Interviewer: The target is the HTH luxR-type domain-containing protein from an unclassified Frigoribacterium, and the binder is a 63-residue minibinder.
Target sequence: MLVIDADDHPDVVDAARRLREGHDAVVVLGRRLPAVLVRHIVRSGIDAVVSKRASIDELLAVVRRVASGEDHVDPRLAATVLRAEACPLTPRERDVLRLVDRSLSTRQCAAELHLAEGTVRNLISSAVRKVGAPDRGRAASDARDLGWI
Starting binder sequence: DLRRLVAIVLEYAERFVPDGTTGRSTILFNGQLYEVIFRRDGDEVTEEIRPVTEEELRRRRAQ

Modelled complex:
């Protein structure tokens, strides 16, 4: 069995691929795993991905499932992945949030996208609402974690 | 928390390592590879944990 702590390893999928040969199962643990990373882990043939917030009894139950040839994704992580596949943002809303994620002002976003500042403010407002975030900074951060930008 | 990762390996060993044999598992924790060597003797599993390199793991797979 190969067990990987993803919190201190930025390329967990690559590490799993390099090390998988000679192991019959691969389990990944992490405290905070972005939906993009969880999706990559699931698609890479890793047998389980688990939150470090899981109790020891939950972790041992996962080992028993993997041992019987089953896959496992922590339900908390799976819900994030499912949400990520249904991106509600338009292409322009994604473009604006990418620029907000780089700390550009409304004026700078307007210049970059060749849009009026009023249009940019409307795109940001719509994107913030669709992401369900309290402000533009959080909206950009959450959208990045979901793989929408 | 290396102890939680070792517990996973030991639970796996209890179910899949034949009685009277030794098994090996690999942990990647805090940028360091560890090898857990365990021996099953009836209901008891004893373990030894040591650092290992990726090169050492590759050499074992190459025959």
């Amino acid at each position: 069995m190969l067990v990987i702590d993803a919190d201190d390893h930025p390329d967990v999928v690559d590490a799993a691929r390099r090390l998988r040969e000679g192991h019959d199962a691969v389990v990944v643990l992490g405290r905070r795993l972005p939906a993009v990373l969880v999706r990559h882990i699931v698609r890479s043939g890793i047998d389980a991905v688990v939150s470090k917030r899981a109790s020891i009894d939950e972790l041992l139950a996962v080992v028993r499932r993997v041992a019987s040839g089953e896959d496992h994704v922590d339900p908390r992580l799976a819900a994030t992945v499912l949400r990520a596949e249904a991106c509600p943002l338009t292409p322009r809303e994604r473009d604006v949030l990418r620029l907000v994620d780089r700390s550009l002002s409304t004026r700078q976003c307007a210049a970059e996208l060749h849009l009026a500042e009023g249009t940019v403010r409307n795109l940001i407002s719509s994107a913030v609402r669709k992401v369900g975030a309290p402000d533009r900074g959080r909206a950009a951060s959450d959208a990045r974690d979901l793989g929408w930008i | 928390d290396l102890r939680r990762l070792v517990a996973i390996v030991l639970e796996y060993a209890e179910r899949f390592v034949p009685d009277g044999t030794t098994g090996r598992s690999t942990i990647l924790f805090n940028g360091q590879l560890y090898e857990v060597i365990f021996r099953r003797d009836g209901d008891e599993v004893t373990e030894e944990i040591r650092p290992v390199t990726e090169e050492e793991l590759r050499r074992r797979r190459a025959q």
Everything we discuss is computed, not measured: the structures are modelled, and the rankings are predictions of binding taken from a model's interface score. The first variant is Ile8Ala/Phe16Met/Phe29Tyr/Arg61Ala. Positions 8 and 16 are on the binder's first helix, 29 on its first strand and 61 on its second helix. How does it fare?

Designer: It ranks far better than the start, so all four replacements are carried forward. Yet several contacts shrink. Ile8 packs on the target's Leu29 and Leu59, and Ala8 keeps only Leu59. Arg61 hydrogen-bonds through its side chain to the backbone of the target's Leu19 and Glu21, while Ala61 just packs on Glu21. Met16 still packs on the target's Ala67, and Tyr29 on its Asp5. Elsewhere, the binder's Glu11 now packs on the target's Arg64, Tyr12 on its Ala25 and Arg15 on its Ala67. Perhaps the smaller Ala8 lets the helix settle closer, but the four replacements can't be separated.

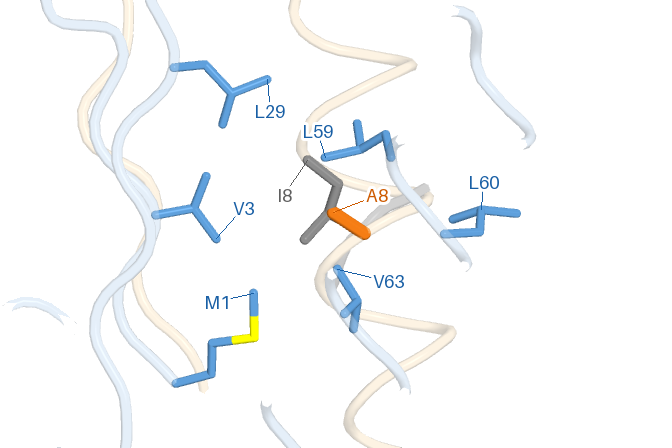
Ile8Ala, with the old side chain in gray, the new one in orange and the target's Met1, Val3, Leu29, Leu59, Leu60 and Val63 in blue. Dashes in these pictures mark polar contacts in a single prediction; some don't hold up in repeat predictions, and the text doesn't count them.

Interviewer: Next is Leu5Asp/Ser25Phe/Asn30Thr/Glu54Leu, spread over the first helix, the first strand, a loop and the second helix. Better or worse?

Designer: Far worse, and the running best stands. The model finds no dependable placement for this variant, so there are no new contacts to read. What is at stake is clear from the running best. Leu5 packs on the target's Val3 and Leu29, Ser25 hydrogen-bonds through its side chain to the backbone of Met1, and Glu54 forms a salt bridge with Arg18. Asn30 only grazes Asp8. A charged aspartate is probably a poor match for the oily Val3 and Leu29, though any of the four could be responsible.

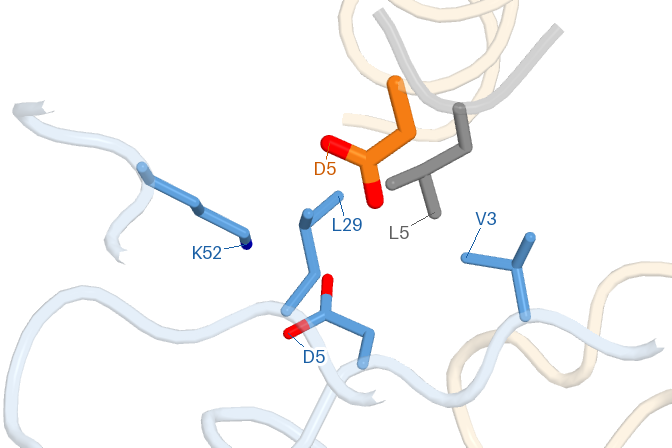
Leu5Asp, shown with the target's Val3, Asp5, Leu29 and Lys52.

Interviewer: Then a milder pair at two of those positions, Leu5Val/Glu54Ile. What does the calculation say?

Designer: It disfavors the pair, less severely than the last variant, and neither replacement is kept. Val5 still packs on the target's Val3 but no longer reaches Leu29. Ile54 keeps its contact with the target's Leu19 and loses both the packing and the salt bridge with Arg18. A new hydrogen bond from the backbone of the binder's Asn30 to the target's Asp5 doesn't make up the difference. The likely reason is lost reach at 5, lost charge pairing at 54, or both.

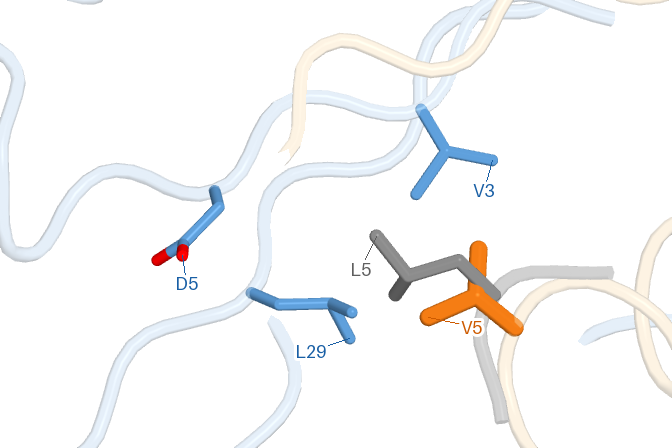
Leu5Val, shown with the target's Val3, Asp5 and Leu29.

Interviewer: Now Thr26Ala/Leu57Val, one on the first strand and one on the second helix. Does it help?

Designer: Yes, the predicted effect is positive, and both replacements join the running best. Thr26 packs on the target's Leu2 and His23 and hydrogen-bonds to His23. Ala26 gives all that up but keeps the backbone-to-backbone hydrogen bonds with Met1 and Val3. Leu57 has only a marginal contact with the target's Leu19, whereas Val57 packs on it. The binder's Leu33 also packs on Leu19 again, while Glu54 loses its packing on Arg18 but keeps the salt bridge. The firmer nonpolar contact at Leu19 may be what pays, but the pair isn't split.

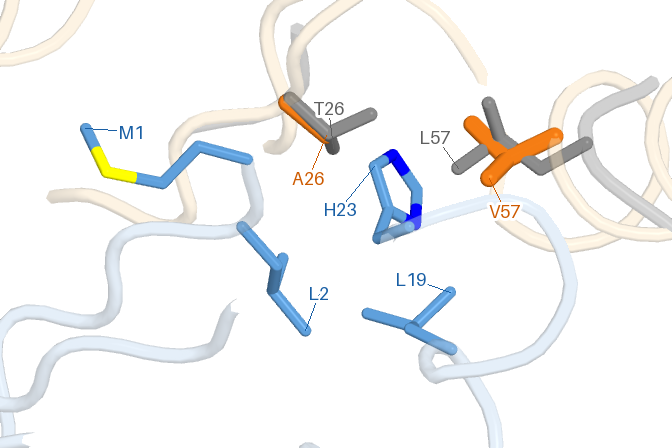
Thr26Ala and Leu57Val, shown with the target's Met1, Leu2, Leu19 and His23.

Interviewer: Staying on the first strand, the next variant is Ile27Glu/Tyr29His. Where does it land?

Designer: It is a much poorer predicted binder, so Ile27 and Tyr29 stay. The model no longer gives a trustworthy bound arrangement. In the running best, Ile27 makes only slight contact with the target's Val3, and Tyr29 packs on its Asp5. Such modest contacts don't explain so large a drop.

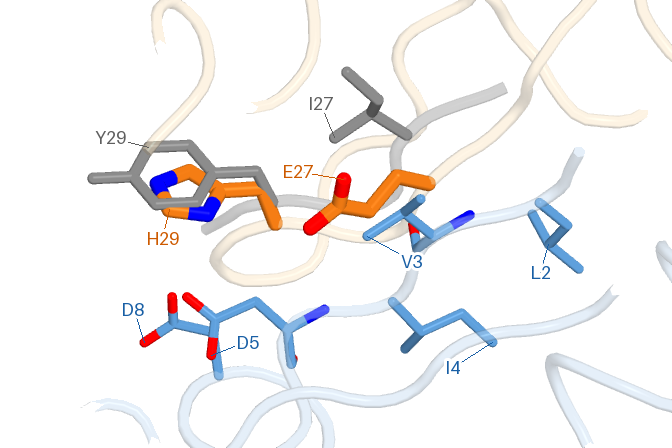
Tyr29His and Ile27Glu, laid onto the earlier design's pose, with the target's Leu2, Val3, Ile4, Asp5 and Asp8.

Interviewer: Back to the first helix, with Tyr12His/Arg15Val. What happens there?

Designer: This one ranks worse, and the running best is unchanged. Tyr12 sits among the target's Met1, Asp24, Ala25, Val63, Val66 and Ala67, with a hydrogen bond to Asp24. His12 keeps that bond and the Met1 contact but loses the rest. Arg15 packs on the target's Arg64 and Ala67 despite a like charge close to Arg64. Val15 removes the clash of charges but touches only Ala67. The binder's Leu5 also loses the target's Leu29. The smaller side chains probably leave too much of the surface uncovered.

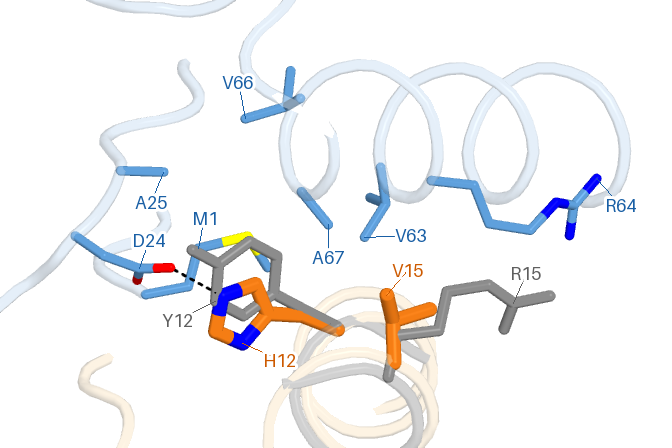
Tyr12His and Arg15Val, shown with the target's Met1, Asp24, Ala25, Val63, Arg64, Val66 and Ala67.

Interviewer: And Met16Ser/Glu54Lys, one on each helix?

Designer: The calculation strongly disfavors it, and both replacements are dropped. Again no reliable pose emerges. Met16 packs on the target's Ala67, and Glu54 packs on Leu19 and pairs with the positive Arg18. Lys54 would place one positive charge near another, a plausible source of trouble, but Met16Ser could also contribute.

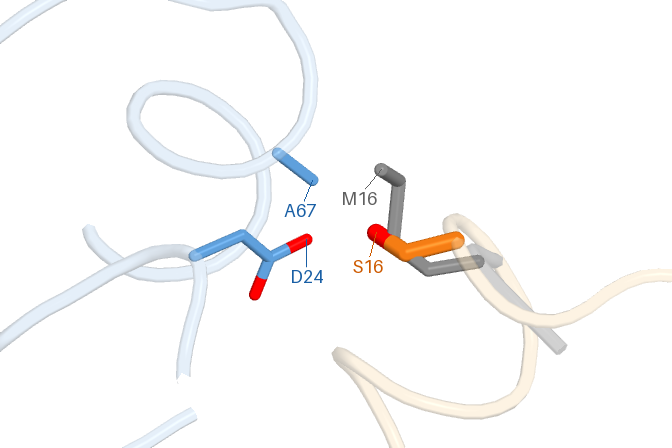
Met16Ser, shown with the target's Asp24 and Ala67.

Interviewer: The next variant is Arg3Asp/Arg15Leu, both on the first helix. Which way does it go?

Designer: It ranks better, and Asp3 and Leu15 are carried forward. Position 3 has no steady contact with the target before or after. Leu15 still packs on the target's Arg64 and Ala67, now without a positive charge facing Arg64. The binder's Tyr12 loses its contact with Val66. Relief from that repulsion is the likeliest gain. Val15, in a losing pair, offers the same relief but doesn't keep the Arg64 contact.

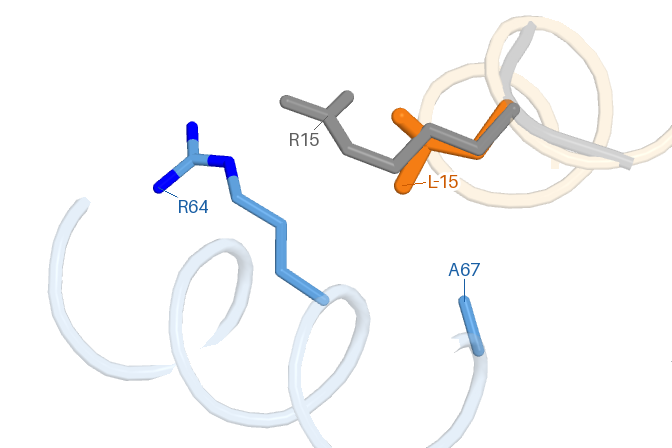
Arg15Leu, shown with the target's Arg64 and Ala67.

Interviewer: Four replacements at once now: Ala7Val/Tyr12Glu/Asn30Ser/Arg58Val. Is the sum favorable?

Designer: No, it is expected to hurt badly, and none is kept. Some contacts do improve. Val7 packs on the target's Ile56 and Leu60, where Ala7 only brushes them, and Ser30 hydrogen-bonds to Asp8. Position 58 stays marginal near Arg18 and Leu19. Glu12, however, keeps only Met1 from Tyr12's packing and brings a negative charge close to the target's Asp24, where the tyrosine makes a hydrogen bond. That repulsion is the most plausible cause. Leu15 also loses Ala67, and Val9 loses Met1.

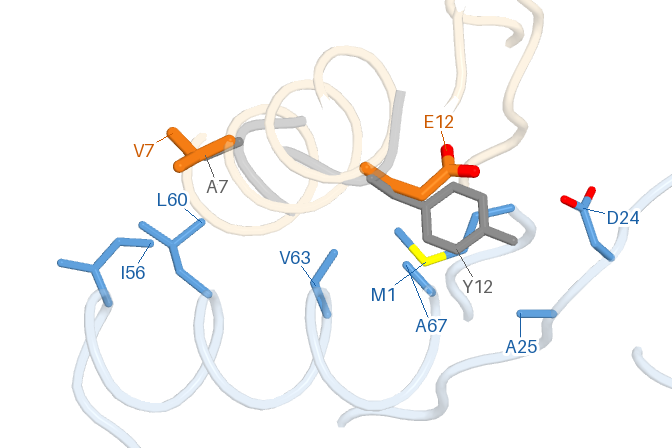
Tyr12Glu and Ala7Val, shown with the target's Met1, Asp24, Ala25, Ile56, Leu60, Val63 and Ala67.

Interviewer: Next, Arg4Lys/Ser25Ile/Leu28Phe/Glu54Pro, across both helices and the first strand. How does it rank?

Designer: Far worse, leaving the running best as it is. No pose can be trusted, so only the old contacts are informative. Arg4 hydrogen-bonds through its side chain to the backbone of the target's Ala54 and packs on Ile56. Ser25 does the same to the backbone of Met1. Leu28 packs on Ile4 and His9 while its backbone bonds with Val3 and Asp5. Proline tends to break helices, so Pro54 is a reasonable suspect, but not a proven one.

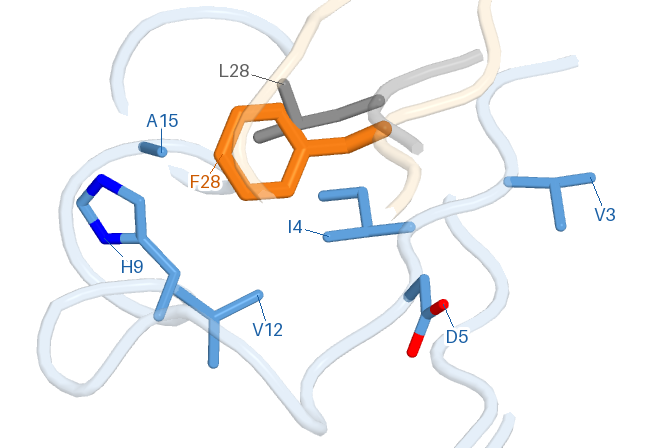
Leu28Phe, shown with the target's Val3, Ile4, Asp5, His9, Val12 and Ala15.

Interviewer: Tyr29Ser/Glu54Trp puts a small residue on the strand and a large one on the second helix. Does the trade work?

Designer: It is a poorer predicted binder, and both replacements are set aside. Trp54 packs on the target's Ala15, Arg18 and Leu19, a wider contact than Glu54 makes, but the salt bridge with Arg18 is gone. Ser29 barely meets Asp5 and Asp8, where Tyr29 packs on Asp5. The binder's Arg58 also ends up close to the like-charged Arg18. Bulk at 54 apparently doesn't replace charge, though Ser29 may share the blame.

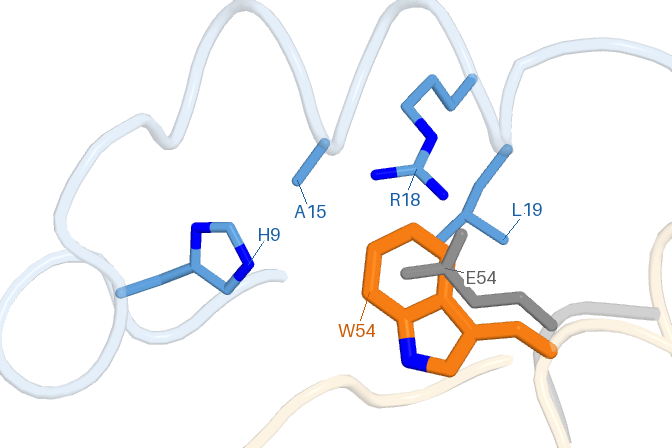
Glu54Trp, shown with the target's His9, Ala15, Arg18 and Leu19.

Interviewer: What about Glu11Tyr/Ile27Ala, on the first helix and first strand?

Designer: The predicted effect is strongly negative, so Glu11 and Ile27 remain. Tyr11 still packs on the target's Leu60, Val63 and Arg64, but a hydrogen bond to Arg64 takes the place of Glu11's salt bridge. Position 27 makes the same faint contact with Val3 as before, and the binder's Arg4 loses Ile56. The missing negative charge opposite Arg64 may matter, but these changes look small beside the size of the loss.

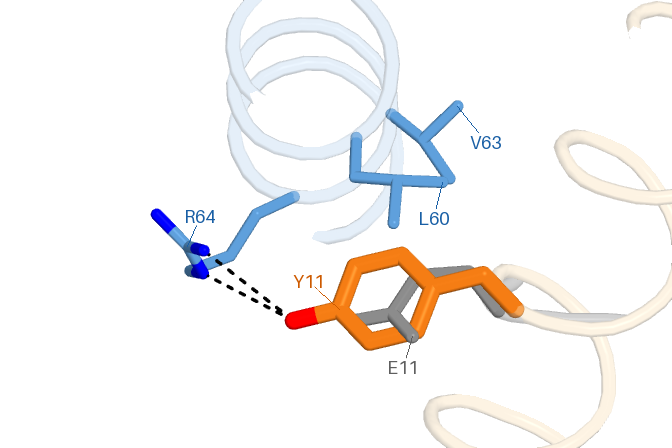
Glu11Tyr, shown with the target's Leu60, Val63 and Arg64.

Interviewer: Glu54Lys returns, this time with Ala8Gln. Does the new partner change the verdict?

Designer: It doesn't: the variant ranks far worse and is not adopted. As with the earlier lysine variant, the model offers no dependable pose. Ala8 packs on the target's Leu59, and Glu54 pairs with Arg18. Like charges at Arg18 could explain both failures, but Glu54Lys never appears alone.

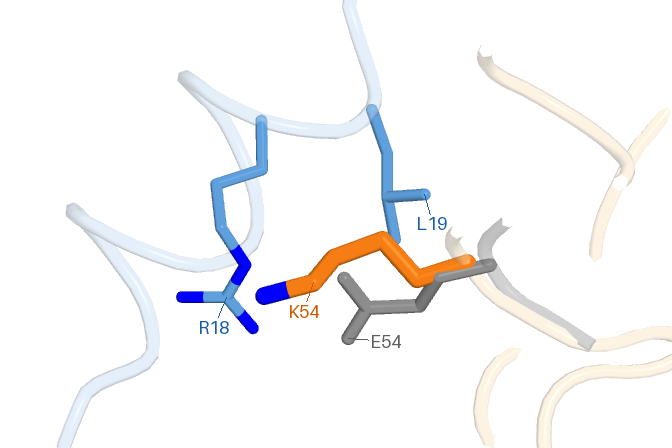
Glu54Lys, laid onto the earlier design's pose, with the target's Arg18 and Leu19.

Interviewer: Position 8 again, now with a large aromatic: Ala8Phe/Ser25Asp. Does filling that space pay off?

Designer: The calculation says no, by a wide margin, and Ala8 and Ser25 stay. On contacts alone, Phe8 looks impressive, packing on the target's Met1, Val3, Val27, Leu59, Val62 and Val63. Asp25 keeps the contacts Ser25 makes with Met1. But the binder's Glu11 loses both its packing and its salt bridge with Arg64, and Arg4 swaps its Ile56 contact for a hydrogen bond to the backbone of Lys52. The bulk of Phe8 probably disturbs its neighbors on the helix.

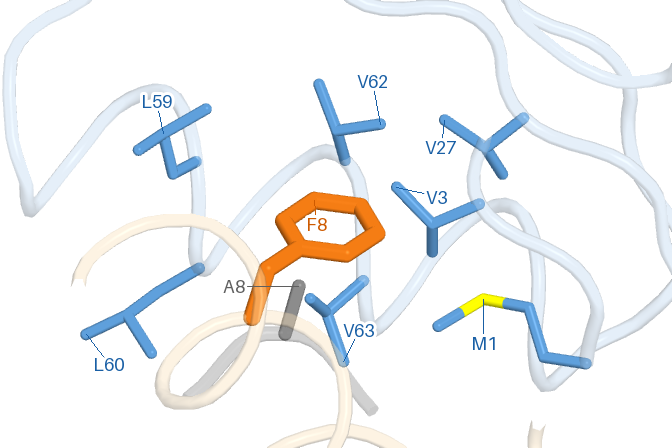
Ala8Phe, shown with the target's Met1, Val3, Val27, Leu59, Leu60, Val62 and Val63.

Interviewer: Then Leu5Asn/Glu11Leu, which exchanges oily and polar character along the first helix. What is the result?

Designer: A far worse rank, with no change to the running best. Asn5 keeps the target's Val3 and gains a hydrogen bond to Asp5 but loses Leu29. Leu11 packs on Leu59, Leu60 and Val63, giving up Arg64 and its salt bridge. Tyr12 also loses Ala25, and Ser25 its packing on Met1. Each replacement probably puts the wrong polarity in place, but their shares can't be told apart.

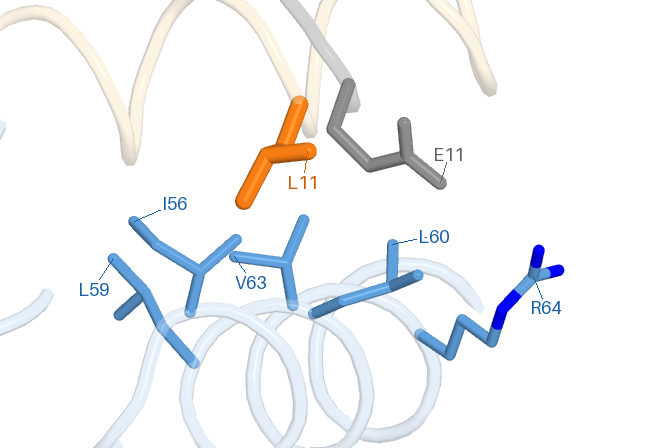
Glu11Leu, shown with the target's Ile56, Leu59, Leu60, Val63 and Arg64.

Interviewer: And Met16Ile/Val57Thr, one on each helix?

Designer: This ranks worse, and the running best holds. Ile16 still packs on the target's Ala67, but Thr57 has no steady contact, whereas Val57 packs on Leu19. Ser25 also loses its packing on Met1. Threonine's added polarity probably suits Leu19 less well, though Met16Ile isn't cleared.

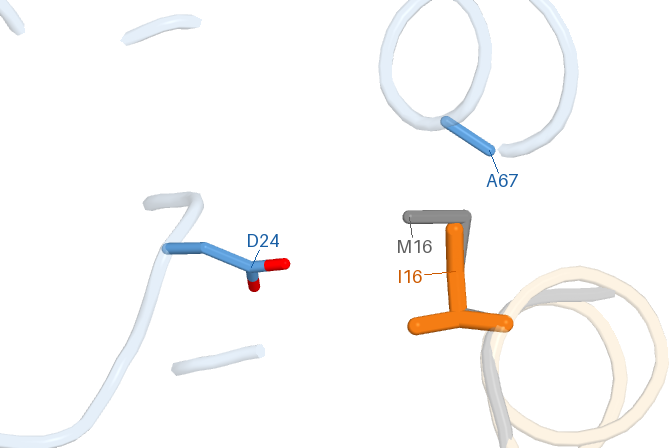
Met16Ile, shown with the target's Asp24 and Ala67.

Interviewer: That is the last variant. Which design comes out on top?

Designer: The one reached with Arg3Asp/Arg15Leu. It also carries Ile8Ala, Phe16Met, Thr26Ala, Phe29Tyr, Leu57Val and Arg61Ala, and it ranks far better than the start. Whether it really binds is unknown.
Final binder sequence: DLDRLVAAVLEYAELMVPDGTTGRSAILYNGQLYEVIFRRDGDEVTEEIRPVTEEEVRRRAAQ

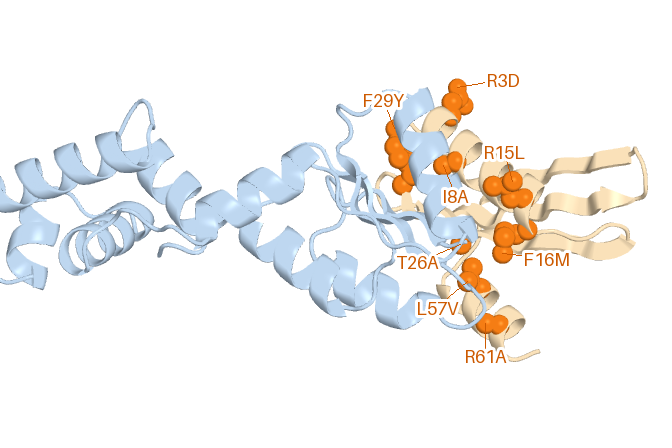
The whole final complex, with the target in pale blue, the binder in pale orange and the side chains that differ from the start as orange spheres.

Interviewer: So what does this target want from a binder?

Designer: The predictions favor a first helix that mixes oily and charged residues in set places. Leucine at 5 covers the target's Val3 and Leu29; aspartate, valine and asparagine all appear in losing variants. Position 8 seems to want something small, since glutamine and phenylalanine both come with large losses. Glutamate at 11 pairs with Arg64, and tyrosine at 12 combines broad packing with a hydrogen bond to Asp24. Leucine at 15 and methionine at 16 lie along Ala67.

On the first strand, the backbone bonds of 26 and 28 to the target's Met1, Val3 and Asp5 anchor the edge, helped by serine at 25 and tyrosine at 29. On the second helix, glutamate at 54 answers Arg18, and valine at 57 meets Leu19.

What to avoid is positive charge facing Arg18 or Arg64, negative charge near Asp24, and bulk at 8. More contact is no guarantee of a better rank, as Phe8 and Trp54 suggest. All of this stays tentative, because every variant combines replacements and none is tested alone.